# Designing a minibinder against a DUF5615 family PIN-like protein

The target is a DUF5615 family PIN-like protein from *Longimicrobium* sp., and the chain shown may be one domain of a longer protein. PIN-like domains share a fold with many nucleases.

Target sequence: MRVLLDEQIDQRLRKRFGDEFEVRAVLEVGWAGLKNGALLRAAEREYDVFVTMDRGIPHQQNIPNFQLGIVVVRAKSNRFVDLSLLVPQIEAALRVSKPGTVVYASADGPA

The binder is a minibinder of 68 residues.

Starting binder sequence: MRKPTEAEARAAMDAIVARHRAERISSNPEYNFDIYRLPDGGLLKIQYDPEDNYVYAEVYPNPERRRQ

No laboratory measurement stands behind anything here: the structures are computed, and each mutation is judged by how well a structure prediction model rates the resulting interface. Whether any of these designs really binds is unknown.

The site on the target has three parts. One is a loop, E7 to D10, that leads into a helix carrying Q11 and R12. Another is the end of a helix, L27 to V29, with the loop G30 to G33 after it. The third is a set of loop residues, M53, N78 and R79. The site mixes charges of both signs with polar groups and a little greasy surface, mainly L27 and A32.

The binder meets it largely with β-strands. In the starting model, binder Y31 packs against target Q8, M53 and N78, F33 covers E7 and Q8, and I35 rests on L27. K45 reaches E7 and L27, Q47 hydrogen-bonds to N78, and D49 pairs with R79. On the last strand, Y56 packs on R12, E58 on Q11, and Y60 on Q11, L27 and E28.

Each trial changes one or two binder residues in the template, meaning the best design so far. A mutant replaces the template only if it is predicted to be better.

## The R79 edge and the central strands

Trial 1 makes two mutations, D49E on strand 3 and Y54M on strand 4. Together they are computed to be neutral, so the template is unchanged. In the template, D49 forms a salt bridge with the target's R79, while Y54 only grazes that arginine. E49 still packs on R79 but no longer forms the salt bridge, and M54 has no lasting contact. Y56 also loses its packing on R12. The longer acid keeps its charge, which may be why the cost is small, but the pair cannot separate the two effects.

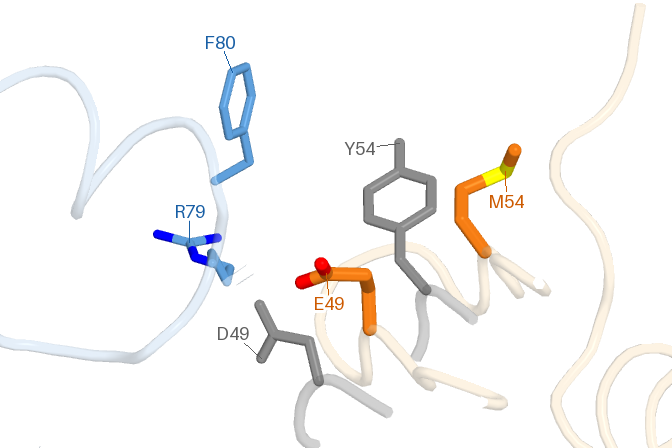
D49E and Y54M near target residues R79 and F80, with the old side chains gray, the new ones orange and the target's residues blue. Dashes in these pictures mark polar contacts in a single prediction; some don't hold up in repeat predictions, and the text doesn't count them.

Trial 2 pairs K45Y on strand 3 with E58Y on strand 4. The double mutant is computed to be unfavorable and is dropped. Template K45 hydrogen-bonds through its side chain to the backbone of E7 and packs on L27. E58 packs on Q11 but sits near D10, a like charge. The mutant is not placed reliably, so its new contacts can't be read. One plausible cost is the loss of the lysine's positive charge beside an acidic stretch of the target, though E58Y may contribute as well.

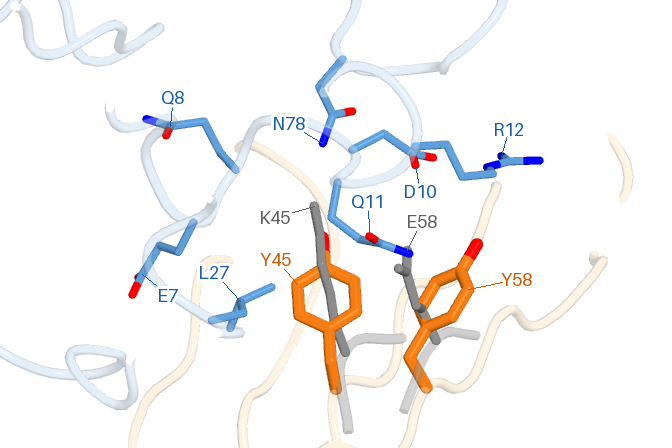
K45Y and E58Y, drawn with target residues E7, Q8, D10, Q11, R12, L27 and N78.

## The E7 and Q8 face, and its neighbors

Trial 3 combines F33Q on strand 2 with P63F in a loop near the binder's C-terminus. This pair, too, is computed to be unfavorable, and the template stays. F33 lays an aromatic ring over E7 and Q8, whereas P63 lightly touches E28, V29 and G30. The model gives no dependable placement for the mutant. Glutamine is polar but has no ring, so lost aromatic packing may be part of the cost; the share due to P63F is unknown.

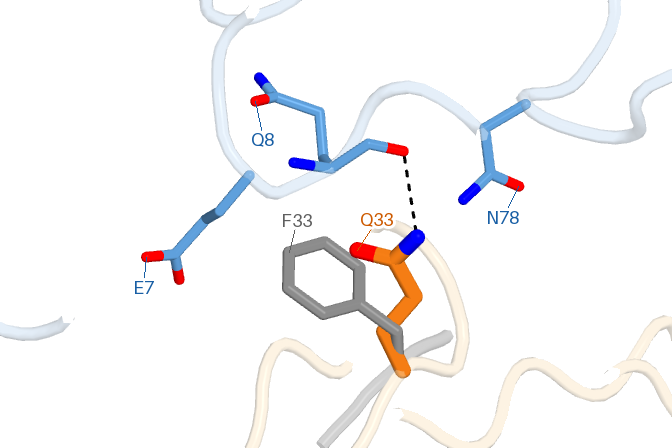
F33Q beside target residues E7, Q8 and N78.

Trial 4 tests a single mutation, Y56T on strand 4. It is computed to be neutral and is not carried forward. Y56 packs on the target's R12, and the shorter T56 makes no steady contact with the target. Elsewhere, L43 gains packing on A32. Since losing the tyrosine's contact costs so little, that contact probably adds little to the predicted interface.

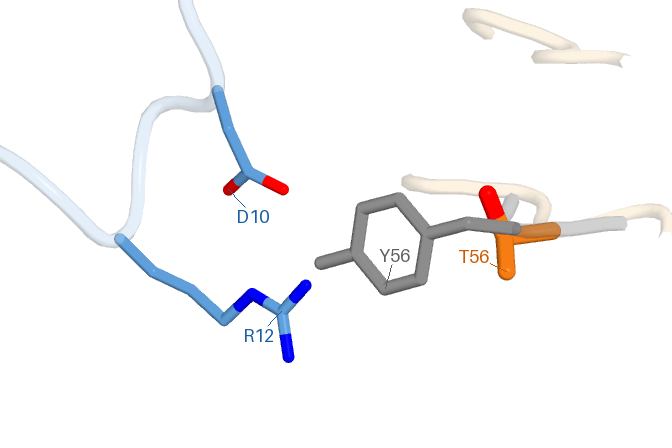
Y56T, with target residues D10 and R12.

Trial 5 is also a single mutation, Y31S, in the loop before strand 2. It is computed to be unfavorable, and the template holds. Y31 is one of the busiest residues in the interface: it packs on Q8, M53 and N78, its side chain hydrogen-bonds to the backbone of M53, and its own backbone hydrogen-bonds to N78. The position of S31 is too uncertain to list contacts. Serine keeps a hydroxyl but loses the large ring, so the likeliest loss is packing.

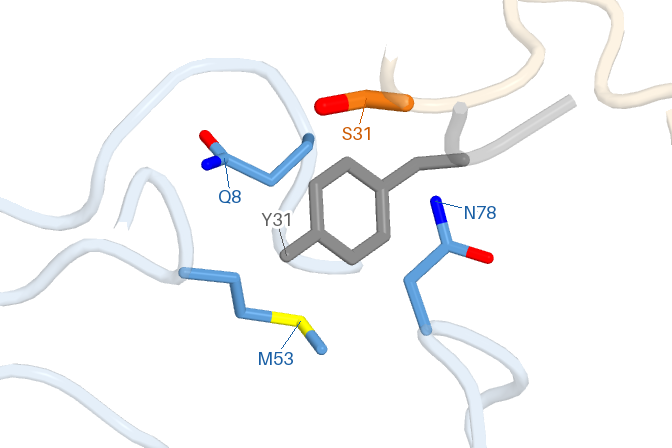
Y31S among target residues Q8, M53 and N78.

Trial 6 joins F33Y on strand 2 with Y56E on strand 4. The pair is computed to be favorable and becomes the new template. Y33 keeps the packing of F33 on E7 and Q8 and adds a hydrogen bond to E7. E56 swaps packing on R12 for a salt bridge with it, although it also lies near the like-charged D10. L43 now packs on A32. Both changes add polar interactions that suit their neighbors, but no variant shows which of them matters more.

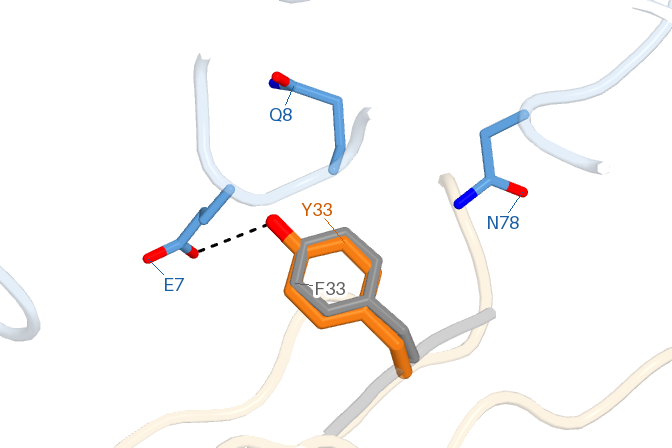
F33Y against target residues E7, Q8 and N78.

## The Q11 and L27 patch, and the M53 and N78 loops

Trial 7 places E58T and Y60F together on strand 4. The double mutant is computed to be favorable, and the template now carries T58 and F60. E58 had packed on and hydrogen-bonded to Q11 while sitting close to D10; T58 merely brushes Q11. F60 keeps all the packing of Y60 on Q11, L27 and E28. Removing a negative charge near D10 may help, as may a less polar ring beside L27, but the two are not separated.

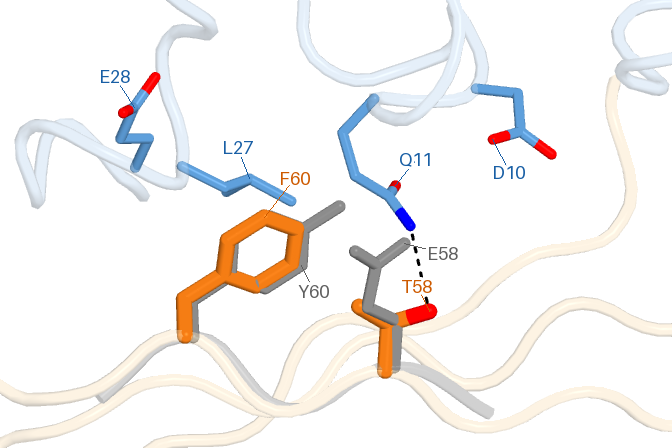
Y60F and E58T, with target residues D10, Q11, L27 and E28.

Trial 8 brings in Y31L and returns position 60 to tyrosine with F60Y. This is computed to be strongly unfavorable, and the template is kept. L31 still packs on Q8 and N78 but loses both the packing on M53 and the hydrogen bond to its backbone. Y60 no longer packs on E28, and L43 loses G30. A leucine has neither ring nor hydroxyl, which may explain part of the drop; the reversal at position 60 may account for some of the rest.

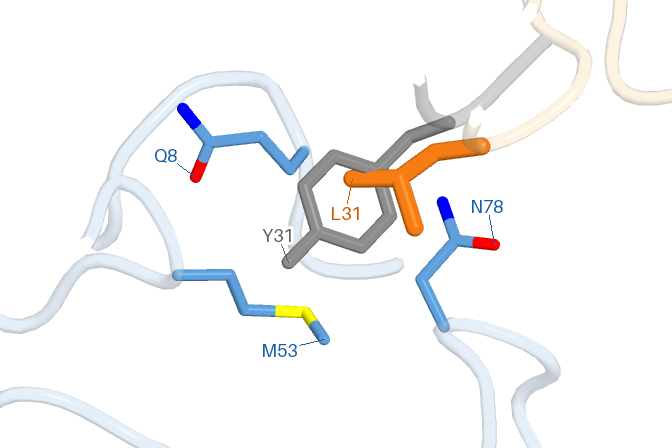
Y31L near target residues Q8, M53 and N78.

Trial 9 tries Y31L again, now with D49Q on strand 3. The result is computed to be unfavorable, and the template remains in place. Here L31 does pack on Q8, M53 and N78, but without the hydrogen bond to M53. Q49 packs on R79, yet being neutral it cannot form the salt bridge that D49 makes. L43 again loses G30. Either lost polar interaction could contribute, and the pair doesn't say which dominates.

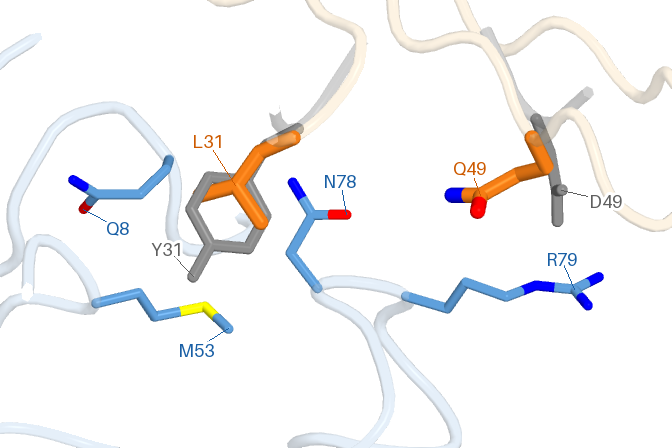
Y31L and D49Q, drawn with target residues Q8, M53, N78 and R79.

## Strands 1 to 3 against E7, Q8 and N78

Trial 10 makes S26G on strand 1 and Y33T on strand 2. The pair is computed to be strongly unfavorable and is rejected. S26 has only a passing contact with E7, whereas Y33 packs on E7 and Q8 and hydrogen-bonds to E7. No trustworthy arrangement emerges for the mutant. Threonine retains a hydroxyl but not the ring, so the loss of aromatic packing is a reasonable suspect, with S26G as a possible contributor.

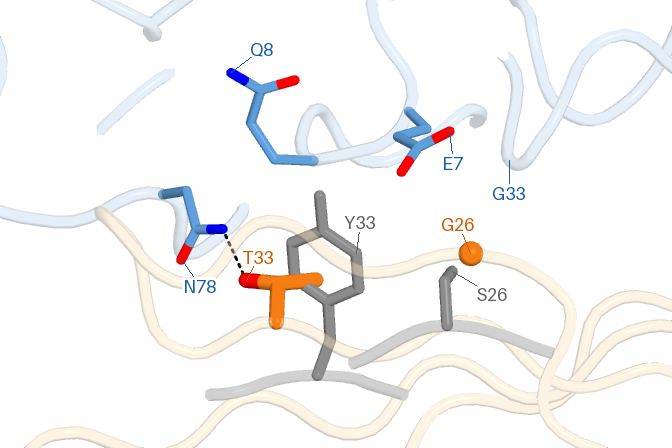
Y33T and S26G around target residues E7, Q8, G33 and N78.

Trial 11 introduces Y33W on strand 2 and F60M on strand 4. Together they are computed to be strongly unfavorable, so the template is untouched. Y33 serves E7 and Q8, and F60 covers Q11, L27 and E28. The mutant's contacts are again unresolved. Tryptophan is aromatic but larger than tyrosine, so its size may be a problem here; methionine at 60 gives up a ring, and either change could be to blame.

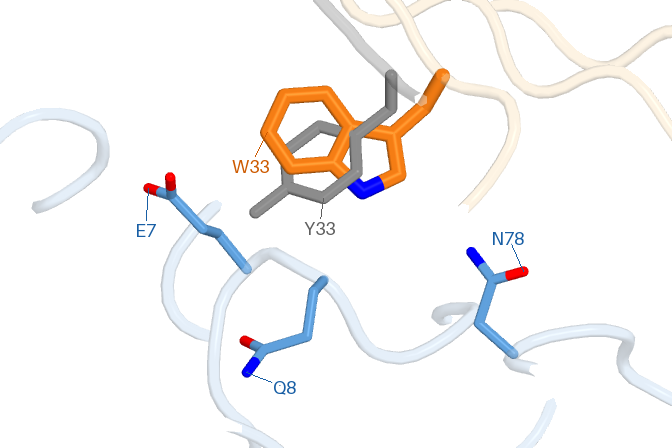
Y33W facing target residues E7, Q8 and N78.

Trial 12 changes one residue, Q47E on strand 3. It is computed to be strongly unfavorable, and Q47 stays. In the template, Q47 hydrogen-bonds to the target's N78. The mutant has no reliable pose to compare. The two side chains are close in size and differ mainly in charge, so the added negative charge is the probable cause.

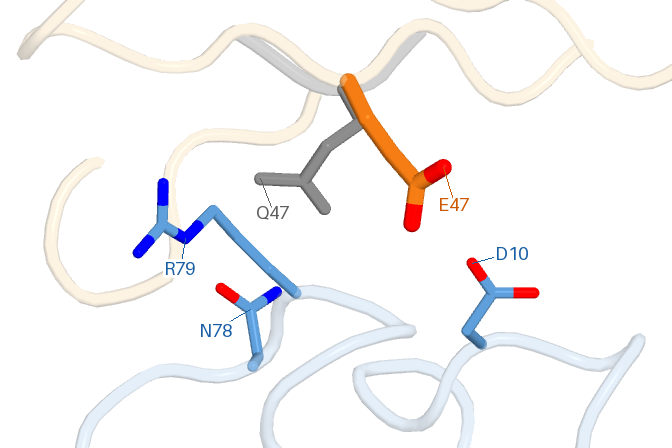
Q47E with target residues D10, N78 and R79.

Trial 13 puts greasy side chains at two neighboring strand 3 positions, K45I and Q47M. This is computed to be strongly unfavorable, and the template survives. K45 hydrogen-bonds to the backbone of E7 and packs on L27, while Q47 hydrogen-bonds to N78. The mutant can't be positioned with confidence. Neither new side chain can hydrogen-bond as the old ones do, which probably hurts, though the blame can't be divided.

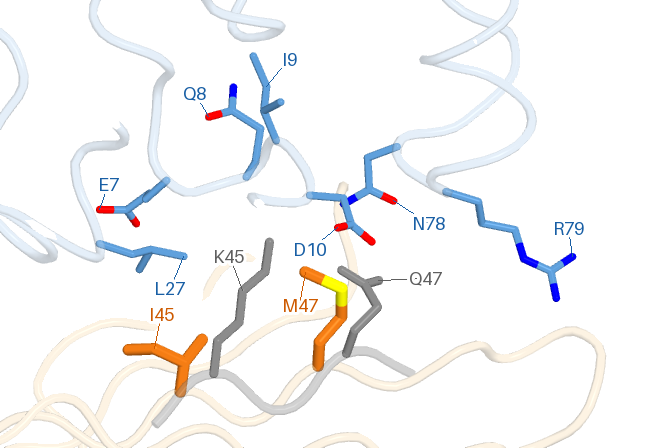
K45I and Q47M, with target residues E7, Q8, I9, D10, L27, N78 and R79.

## The G30 to A32 loop

Trial 14 trims a single side chain, L43A on strand 3. It is computed to be favorable, and A43 joins the template. L43 packs on L27, G30 and A32, but A43 only skims L27 and A32. At the same time, the side chain of binder R37 gains a hydrogen bond to the backbone of A32. The smaller residue may simply fit this spot better, despite touching less of the target.

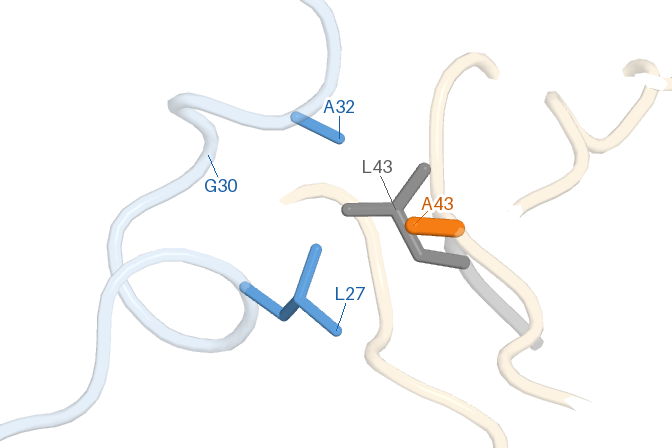
L43A at target residues L27, G30 and A32.

## R79 and the Q11 patch again

Trial 15 combines D49Y on strand 3 with F60M on strand 4. The pair is computed to be unfavorable and is not kept. Y49 packs on R79 in place of D49's salt bridge, and M60 still reaches Q11, L27 and E28. A43 packs on L27, and E51 and D52 both form salt bridges with R79. By contacts alone the mutant looks no poorer, so the listed contacts don't explain the result.

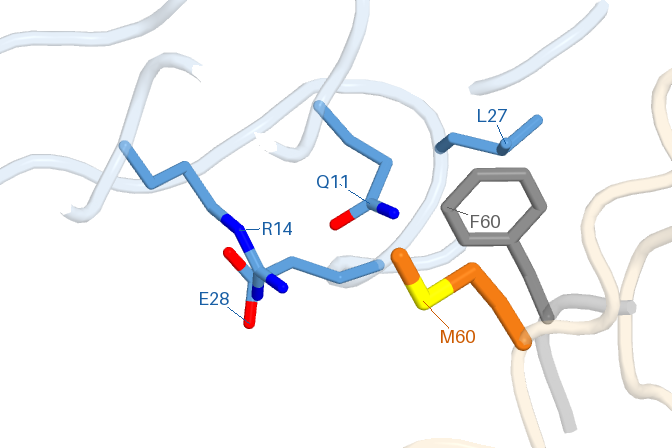
F60M beside target residues Q11, R14, L27 and E28.

Trial 16 is the single mutation E51L, in the loop after strand 3. It is computed to be neutral, and the template keeps E51. Neither side chain has a steady contact with the target in its own model, which fits the absence of an effect.

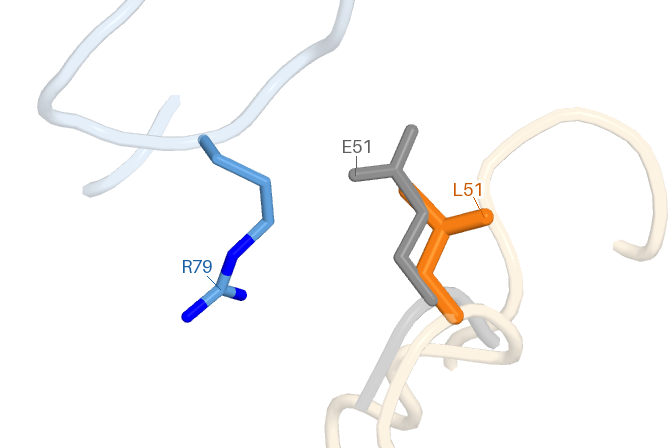
E51L, drawn with target residue R79.

## R12 and the G30 loop together

Trial 17 pairs E56H on strand 4 with P63Y in the C-terminal loop. It is computed to be strongly unfavorable, and the template is retained. H56 packs on R12 but loses the salt bridge of E56. Y63 packs on L27, G30 and A32 and hydrogen-bonds to the backbone of A32, where P63 had packed on V29 and G30. The whole binder shifts: K45 gains hydrogen bonds to Q11 and the backbone of I9, while Q47 loses N78, R37 loses its bond to A32, and I25 loses its packing there. The larger side chain at 63 may push the binder from its earlier position, but E56H could also contribute.

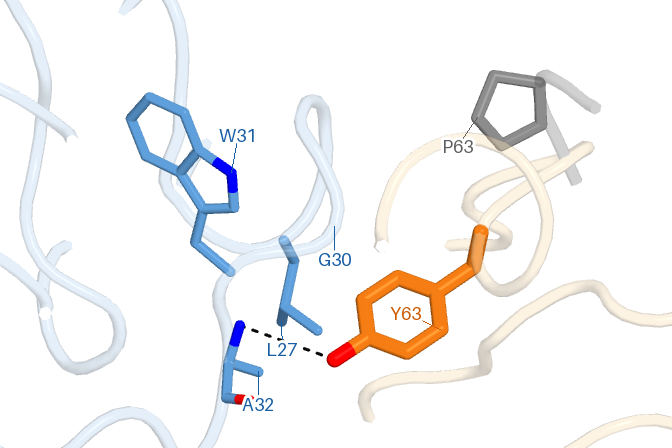
P63Y in the shifted pose, with the old binder laid over it and target residues L27, G30, W31 and A32.

Trial 18 changes P50V, in the loop beside D49. It is computed to be neutral and is not adopted. Neither residue makes a steady contact with the target, so a small effect is unsurprising.

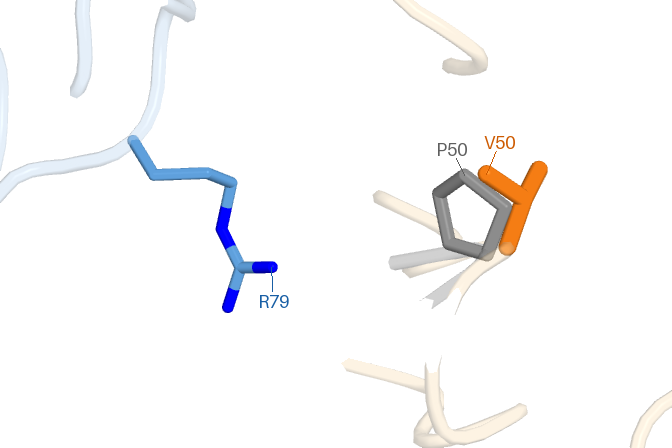
P50V, with target residue R79 nearby.

The best design is therefore the template from trial 14, which carries F33Y, L43A, Y56E, E58T and Y60F. It is predicted to be far better than the starting binder.

Best binder sequence: MRKPTEAEARAAMDAIVARHRAERISSNPEYNYDIYRLPDGGALKIQYDPEDNYVEATVFPNPERRRQ

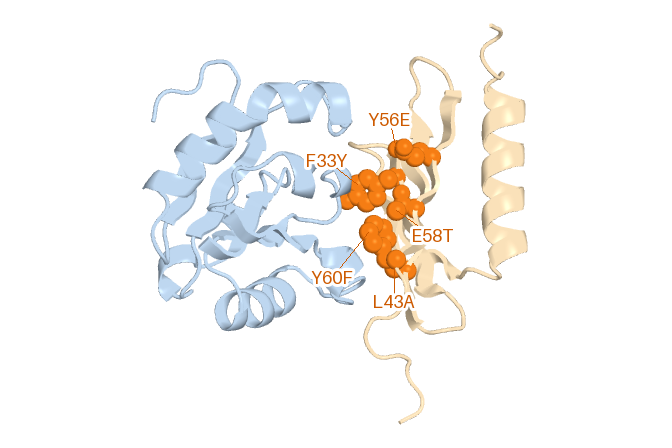
The whole complex, with the target pale blue, the binder pale orange and the side chains that differ from the start shown as orange spheres.

## What this target wants from a binder

The predictions favor an aromatic, hydrogen-bonding residue facing E7 and Q8. At binder position 33, tyrosine is in the best design, and glutamine, threonine and tryptophan all appear in losing pairs. Position 31 also favors tyrosine, against Q8, M53 and N78: serine alone is unfavorable, and leucine is in two losing pairs.

Position 47 calls for a neutral polar side chain near N78. Glutamate fails there by itself, and methionine fails alongside K45I. Lysine at 45 suits the backbone of E7 and Q8 and the surface of L27, although its replacements were tested only in pairs.

Over Q11, L27 and E28, phenylalanine at 60 is the favored choice, with tyrosine and methionine less certain because each came with another mutation. Beside L27 and A32, the small alanine at 43 is clearly preferred to leucine.

Charge should be matched to the target. An acid at 49 can pair with R79, and glutamate at 56 can pair with R12, but neither preference is isolated, and position 56 tolerated threonine in an earlier template. Near D10, threonine at 58 may be better than glutamate. The predictions also advise caution with bulky aromatics at 63, which appear only in losing pairs. Positions 50 and 51 seem to matter little, so effort is better spent on the residues that touch the target.